Mutating a minibinder against a fungal xylanase

The target was endo-1,4-beta-xylanase 1 from Leucoagaricus gongylophorus, an enzyme that breaks down the plant polysaccharide xylan.

Target sequence: LPMNTTEPEDFSILSRSGTPSSTGYSNGYYYSWWTDGAAQATYANGGGGQYSLNWSGNNGNLVGGKGWNPGFNGRVIQYSGTYQPNGNSYLSVYGWTLNPLIEYYIVESYGSYNPSSAAARKGSVNCDGANYDILTTTRYNEPSINGTQTFQQFWSVRNPKKNPGGSISGSVSTGCHFTAWGNLGMNLGSTWNYQIVATEGYQSSGFSSITVA

Starting minibinder, 65 residues: RIQPIMDPKERKIRDKEFAAFKKEMGMEDAELLSRAYAKMDDGSIKFKLILEHEDVLYKYKFRYR

This is the structural model for those sequences.
């Protein structure tokens, strides 16, 4: 018997707009810039650890920023600049490990959607003088640094968030978060990939200019 | 990455169907860049996929009742 087939109701070939996805090094800092093809955004590396990001159109998903590759368990990360989201966005220490594949976030600020609402809280930690809610989520057959994969996401979400809409700065002791995650059975992979201070947008608009050190 | 919440049973069904679709189209090794969905007022569910294959971006829309 013939198998049921899924036929799309419509298809199109997208023209790429904005800055194409890329990774590399700029003034000694690793950068990662990624878009899903639907987002309209301009990502630009500046001097030292600075990057800027303008995104518009309230469409698509994008993530960009500067930092390091490989990441380091226990790096203390400084950031400062301007963060002005309009809608759903995060400003985070953002990174990946392999073996296992884990996407992790230490969320310093966000726009209209609080990522801690995505799952039940597993615990909390005080790091750098602030409280963070800790949770996990799972992505199934979704984009990753290793193609389409199923993987866990680890989150520390600052509660309360740092205020968006203007100047922002902070210090993130990553070891504090990673230790707390381990104590809750949330085990990062043995191979470190990039670790950046990233601006992420989803179906939103905004501006970000962040210097990382 | 930011991800809309999807009902787990719906996700499981769609994962199988989208994998079969990619295979049928000869795009089994295409990179999935986006999978978004919405429940419409008439109760149907729409999905949008963005696939990258051989440096071309394809957007597909599906509707399920």
């Amino acid at each position: 018997l013939p198998m049921n087939t899924t036929e799309p109701e419509d298809f199109s070939i997208l023209s790429r707009s904005g800055t194409p996805s890329s990774t590399g090094y700029s003034n000694g800092y690793y950068y990662s810039w990624w878009t899903d093809g639907a987002a309209q955004a301009t990502y630009a590396n500046g001097g030292g650890g600075q990057y800027s990001l303008n995104w518009s159109g309230n469409n698509g998903n994008l993530v960009g920023g500067k930092g390091w590759n490989p990441g380091f368990n226990g790096r203390v990360i400084q950031y400062s600049g301007t963060y002005q989201p309009n809608g759903n966005s995060y400003l985070s220490v953002y990174g990946w490990t392999l073996n296992p594949l884990i996407e992790y976030y230490i969320v310093e600020s966000y726009g209209s959607y609080n990522p801690s609402s995505a799952a039940a809280r597993k615990g909390s930690v005080n790091c750098d003088g602030a409280n963070y809610d800790i949770l996990t989520t799972t992505r199934y057959n979704e984009p990753s640094i290793n193609g389409t994969q199923t993987f866990q996401q680890f989150w520390s979400v600052r509660n309360p968030k740092k205020n968006p809409g203007g100047s922002i700065s902070g210090s993130v002791s990553t070891g504090c978060h990673f230790t707390a995650w381990g104590n809750l059975g949330m085990n990062l992979g043995s191979t470190w990939n990039y670790q950046i201070v990233a601006t992420e947008g989803y179906q939103s608009s905004g501006f970000s200019s962040i210097t990382v050190a | 990455r930011i991800q809309p919440i999807m009902d787990p049973k719906e996700r499981k069904i769609r994962d199988k169907e989208f994998a079969a679709f990619k295979k049928e189209m000869g795009m089994e090794d295409a990179e999935l860049l986006s999978r978004a969905y919405a429940k419409m007022d008439d109760g149907s569910i729409k999905f949008k996929l963005i696939l990258e294959h051989e440096d071309v971006l394809y957007k597909y829309k599906f509707r399920y009742r």

The site had two main parts. A cleft lined by target W34, Y90, E103, Y105, R139, E200 and Y202 received the binder's N-terminal loop, with the binder's helix against target Y140 and N141 nearby. The target's own N-terminal segment paired with the binder's third strand. Everything said here about binding, structures and outcomes alike, comes from computational prediction rather than measurement. Each step was made on the incumbent, the best design up to that point.

1. Q3G/P8E scored level with the starting design and was not kept. In the binder's loop, Q3 had hydrogen-bonded to target R139 and lain against it, whereas glycine only grazed it. The backbone of binder P4 picked up a hydrogen bond to that arginine, which may have compensated. Binder position 8, in the helix, made no lasting contact as either residue.

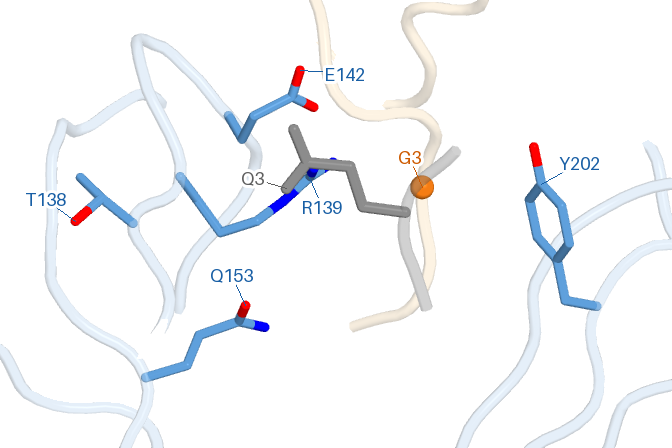
Q3G near target R139, E142 and Y202, with the old side chain in gray, the new residue in orange and target residues in blue. The close-ups each come from a single predicted structure, whose polar contacts are dashed; the description keeps to bonds found in a majority of the models.

2. K59S was predicted to be tolerated, without benefit, so the starting design remained the incumbent. In the third strand, serine kept both the backbone pairing with target S12 and the contact with target L14. The length and charge of lysine therefore seemed to add little here.

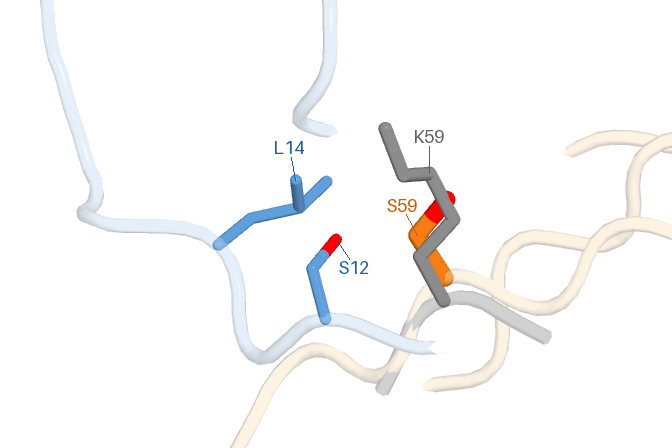
K59S beside target S12 and L14.

3. K46H was computed to be unfavorable and was dropped. Binder K46, in the second strand, had formed a salt bridge with target E9, while histidine made no persistent contact. Histidine is shorter and mostly uncharged at neutral pH, so the lost ion pair was the likely cost, despite some new contacts elsewhere.

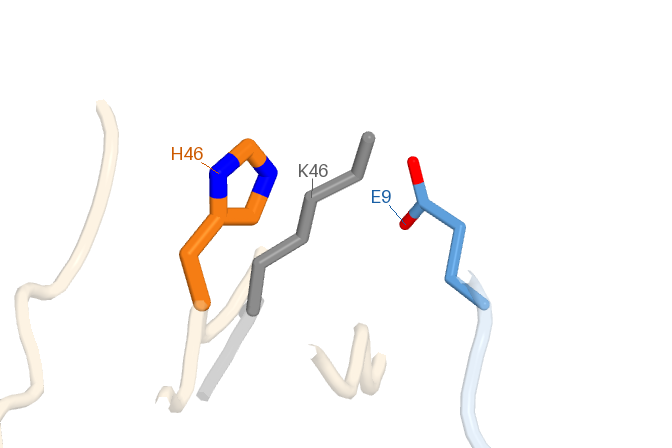
K46H and target E9.

4. L51F increased predicted affinity and became the incumbent. Leucine at this second-strand position had not engaged the target, but phenylalanine reached target F11, plausibly because its larger ring suited that aromatic surface. Other contacts shifted too: binder R14 gained a salt bridge to target E142 and a hydrogen bond to the backbone of target Y140, while binder R35 lost its bond to that backbone.

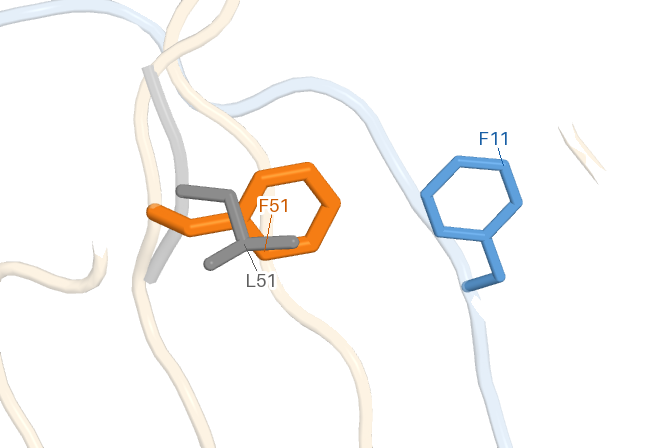
L51F and target F11.

5. R35S scored above the incumbent and was carried forward. In the first strand, binder R35 had rested against target E142 and formed a salt bridge with it, whereas serine had no regular partner. The contacts did not explain the gain. One possibility is that, with binder R14 already engaging that glutamate, another arginine nearby brought crowding or repulsion.

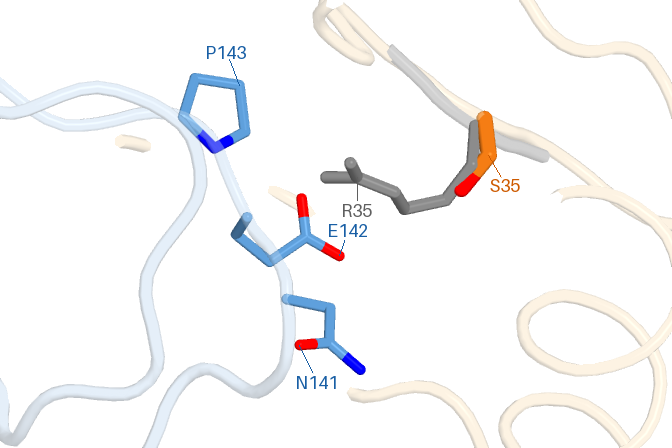
R35S near target N141, E142 and P143.

6. P4L left predicted affinity about the same and was not adopted. The loop proline had sat against target Y202, while leucine only brushed target Y202 and R139. New hydrogen bonds, from the binder's I2 backbone to target N61 and from binder Q3 to target R139, may have offset the looser fit.

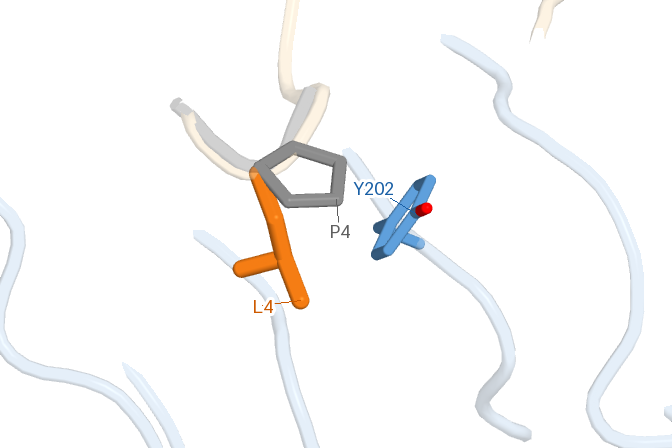
P4L beside target Y202.

7. Q3G/E24K was computed to be neutral, and the incumbent stood. Binder Q3 now held target R139 through its backbone, a bond that glycine made as well. Binder position 24, in the helix, had no consistent target contact with either charge, which fitted the lack of effect.

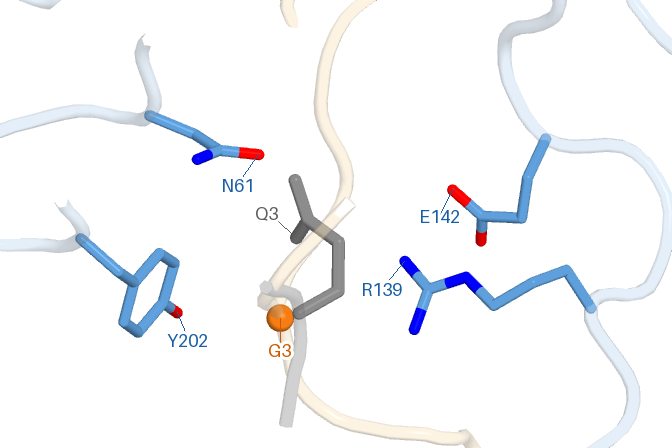
Q3G among target N61, R139, E142 and Y202.

8. Q3G alone also scored even with the incumbent and was set aside. The backbone bond to target R139 survived again, suggesting that the glutamine side chain was dispensable. Salt bridges appeared from binder K46 to target E9 and from binder R65 to target E7, while binder I2 lost touch with target N88.

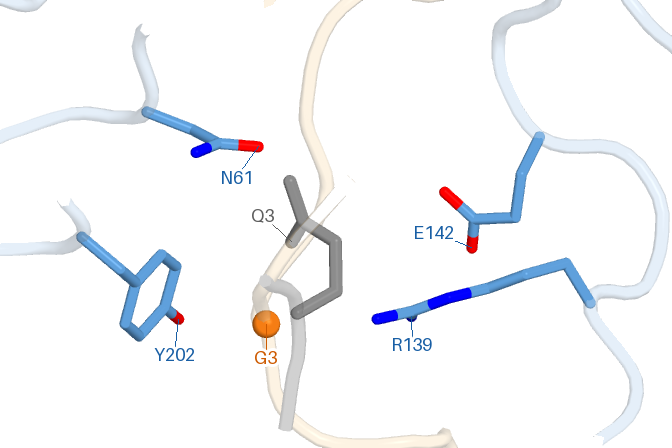
Q3G as a single mutation, with target N61, R139, E142 and Y202.

9. A36D/V56I was predicted to be slightly advantageous and became the incumbent. In the first strand, alanine had offered the target nothing, whereas aspartate hydrogen-bonded to target Y202 and Q203. In the third strand, isoleucine lay against target I13 as valine had. The new polar contacts were an attractive explanation, but the larger hydrophobic side chain could also have contributed, and neither mutation was tested alone.

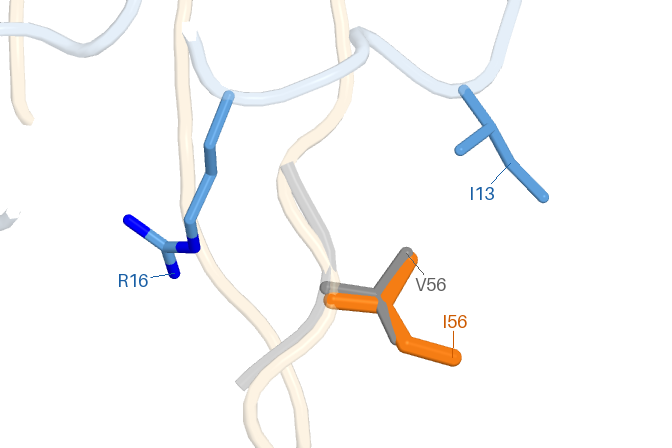
V56I near target I13 and R16.

10. F21Y decreased predicted affinity and was discarded. This helix position touched target F11 with either ring, but with tyrosine present, binder M25 and F51 both lost contact with that residue, and binder I50 left target A38. The added hydroxyl may have disturbed a close-fitting nonpolar cluster, with the cost falling on its neighbors.

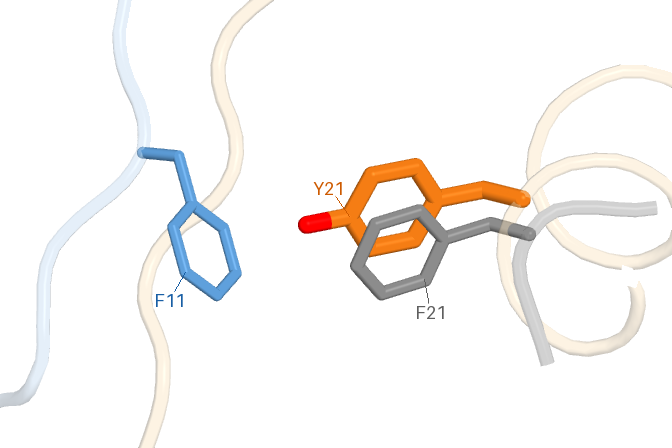
F21Y and target F11.

11. Q3F was computed to be probably unfavorable, so the incumbent was retained. Phenylalanine kept the backbone bond to target R139 and leaned on target R139, E142 and P143, but gave up glutamine's hydrogen bond to target N61. Along the binder's loop, I2, P4 and I5 lost contacts with target N88, R139 and T137, respectively. Since glycine had been tolerated earlier, bulk displacing the loop seemed a likelier cause than the missing amide.

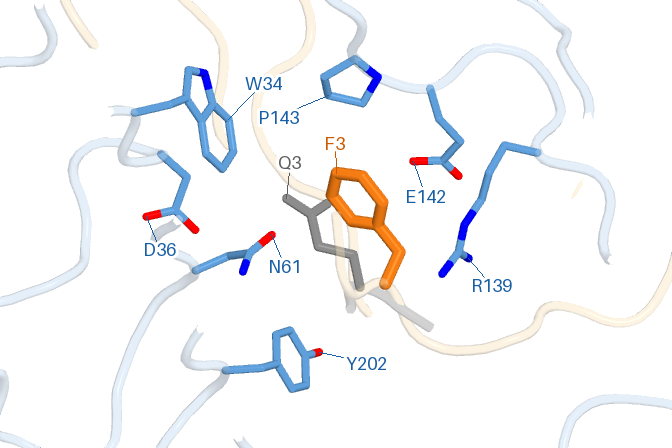
Q3F among target N61, R139, E142 and P143.

12. R1W made no appreciable difference to predicted affinity and was not kept. Tryptophan preserved the contact with target W34 and also nestled against target W96, P143 and S144. Both residues made the same backbone hydrogen bonds to target E103, Y105 and R139, so the placement of the binder's terminus may have mattered more than extra aromatic surface.

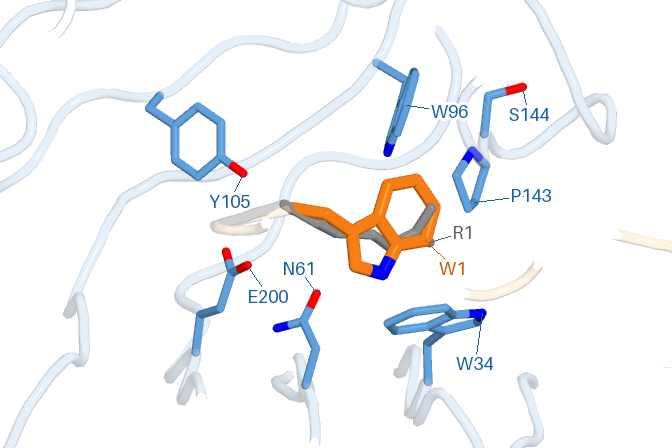
R1W with target W34, W96, Y105, P143 and S144.

13. L57I/R63K was computed to be favorable, and both third-strand mutations entered the incumbent. Isoleucine kept the backbone pairing with target L14 and the contacts with target L14 and R16, but no longer met target G37. Lysine stayed paired with target E7 and against target E9, without arginine's salt bridge. Meanwhile binder K46 bridged to target E9, binder S34 hydrogen-bonded to target D36, and binder E52 lost its bridge to target R16. This step alone could not separate the two mutations.

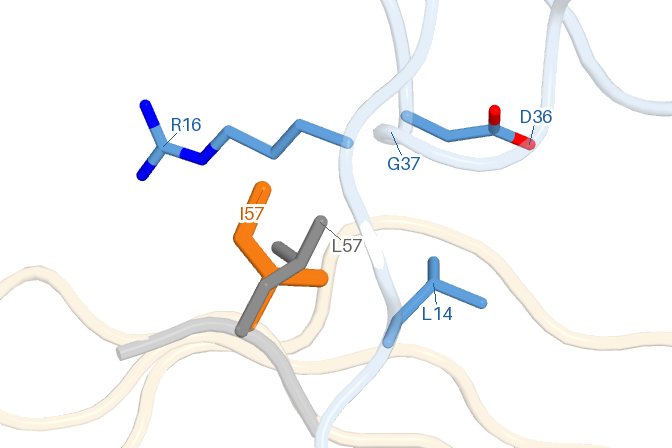
L57I near target L14, R16, D36 and G37.

14. I57L, a reversion, scored below the incumbent, so isoleucine stayed. Leucine recovered target G37, and the bridge from binder E52 to target R16 returned. However, binder Q3 lost its hydrogen bond to target N61, and binder R14 and E31 lost theirs to the backbones of target N141 and T148. This isolated a preference for isoleucine, perhaps because beta-branched residues favor strand geometry, although the local contacts did not account for it.

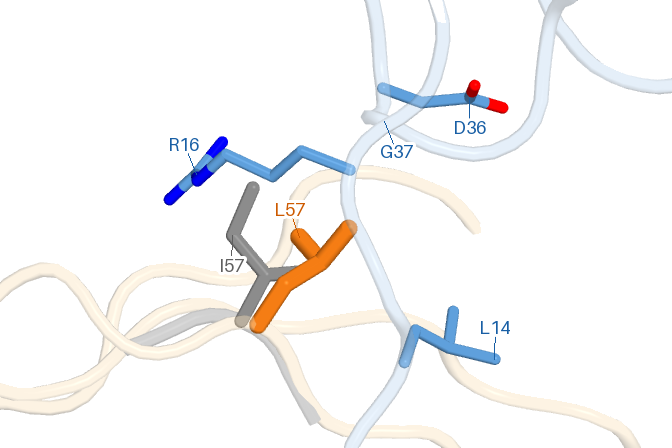
I57L near target L14, R16, D36 and G37.

15. K63R, the other reversion, was expected neither to help nor to hurt, and lysine remained. Arginine kept the backbone pairing with target E7 and restored its salt bridge to target E9, while hydrogen bonds from binder Q3 and E31 to target N61 and T148 disappeared. Together with step 14, this pointed to L57I as the source of the gain in step 13.

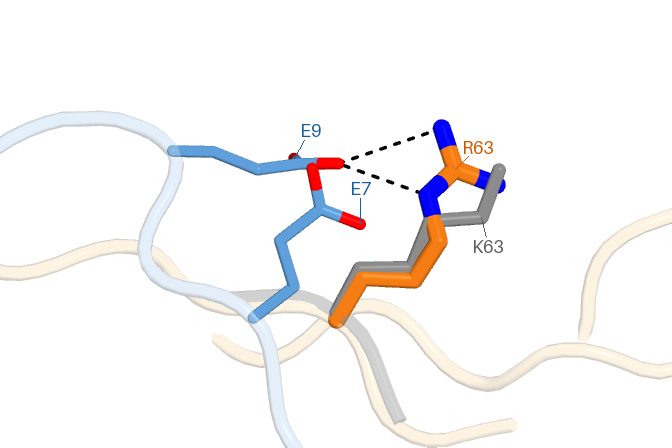
K63R beside target E7 and E9.

The best design was the one from step 13, carrying R35S/A36D/L51F/V56I/L57I/R63K. It scored far above the start, and its interface was predicted with confidence.

Final sequence: RIQPIMDPKERKIRDKEFAAFKKEMGMEDAELLSSDYAKMDDGSIKFKLIFEHEDIIYKYKFKYR

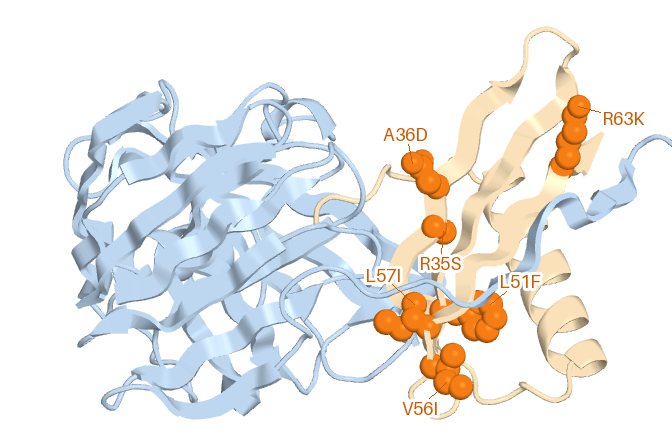
The whole final complex, with the target in pale blue, the binder in pale orange and side chains that differ from the start as orange spheres.

The predictions favor a binder anchored by backbone hydrogen bonds in two places: residues 1 to 4 in the cleft, and alternate residues from 57 to 65 along the target's N-terminal strand. Side chains were negotiable at binder positions 1, 4, 59 and 63 in the substitutions tried, whereas position 57 preferred isoleucine to leucine. Binder I2, against target Y90 and Y202, and binder R14, paired with target E142, also carried contacts, though neither was varied.

Around target F11, the predictions favor a nonpolar cluster, with phenylalanine at binder positions 21 and 51 alongside M25. They also favor lysine over histidine at binder position 46, facing target E9, and a small serine over arginine at binder position 35. Aspartate at 36 and isoleucine at 56 of the binder are modestly favored as a pair. Tyrosine at binder position 21 and probably a bulky ring at position 3 are best avoided, since both kept their own hold on the target while their neighbors lost contacts.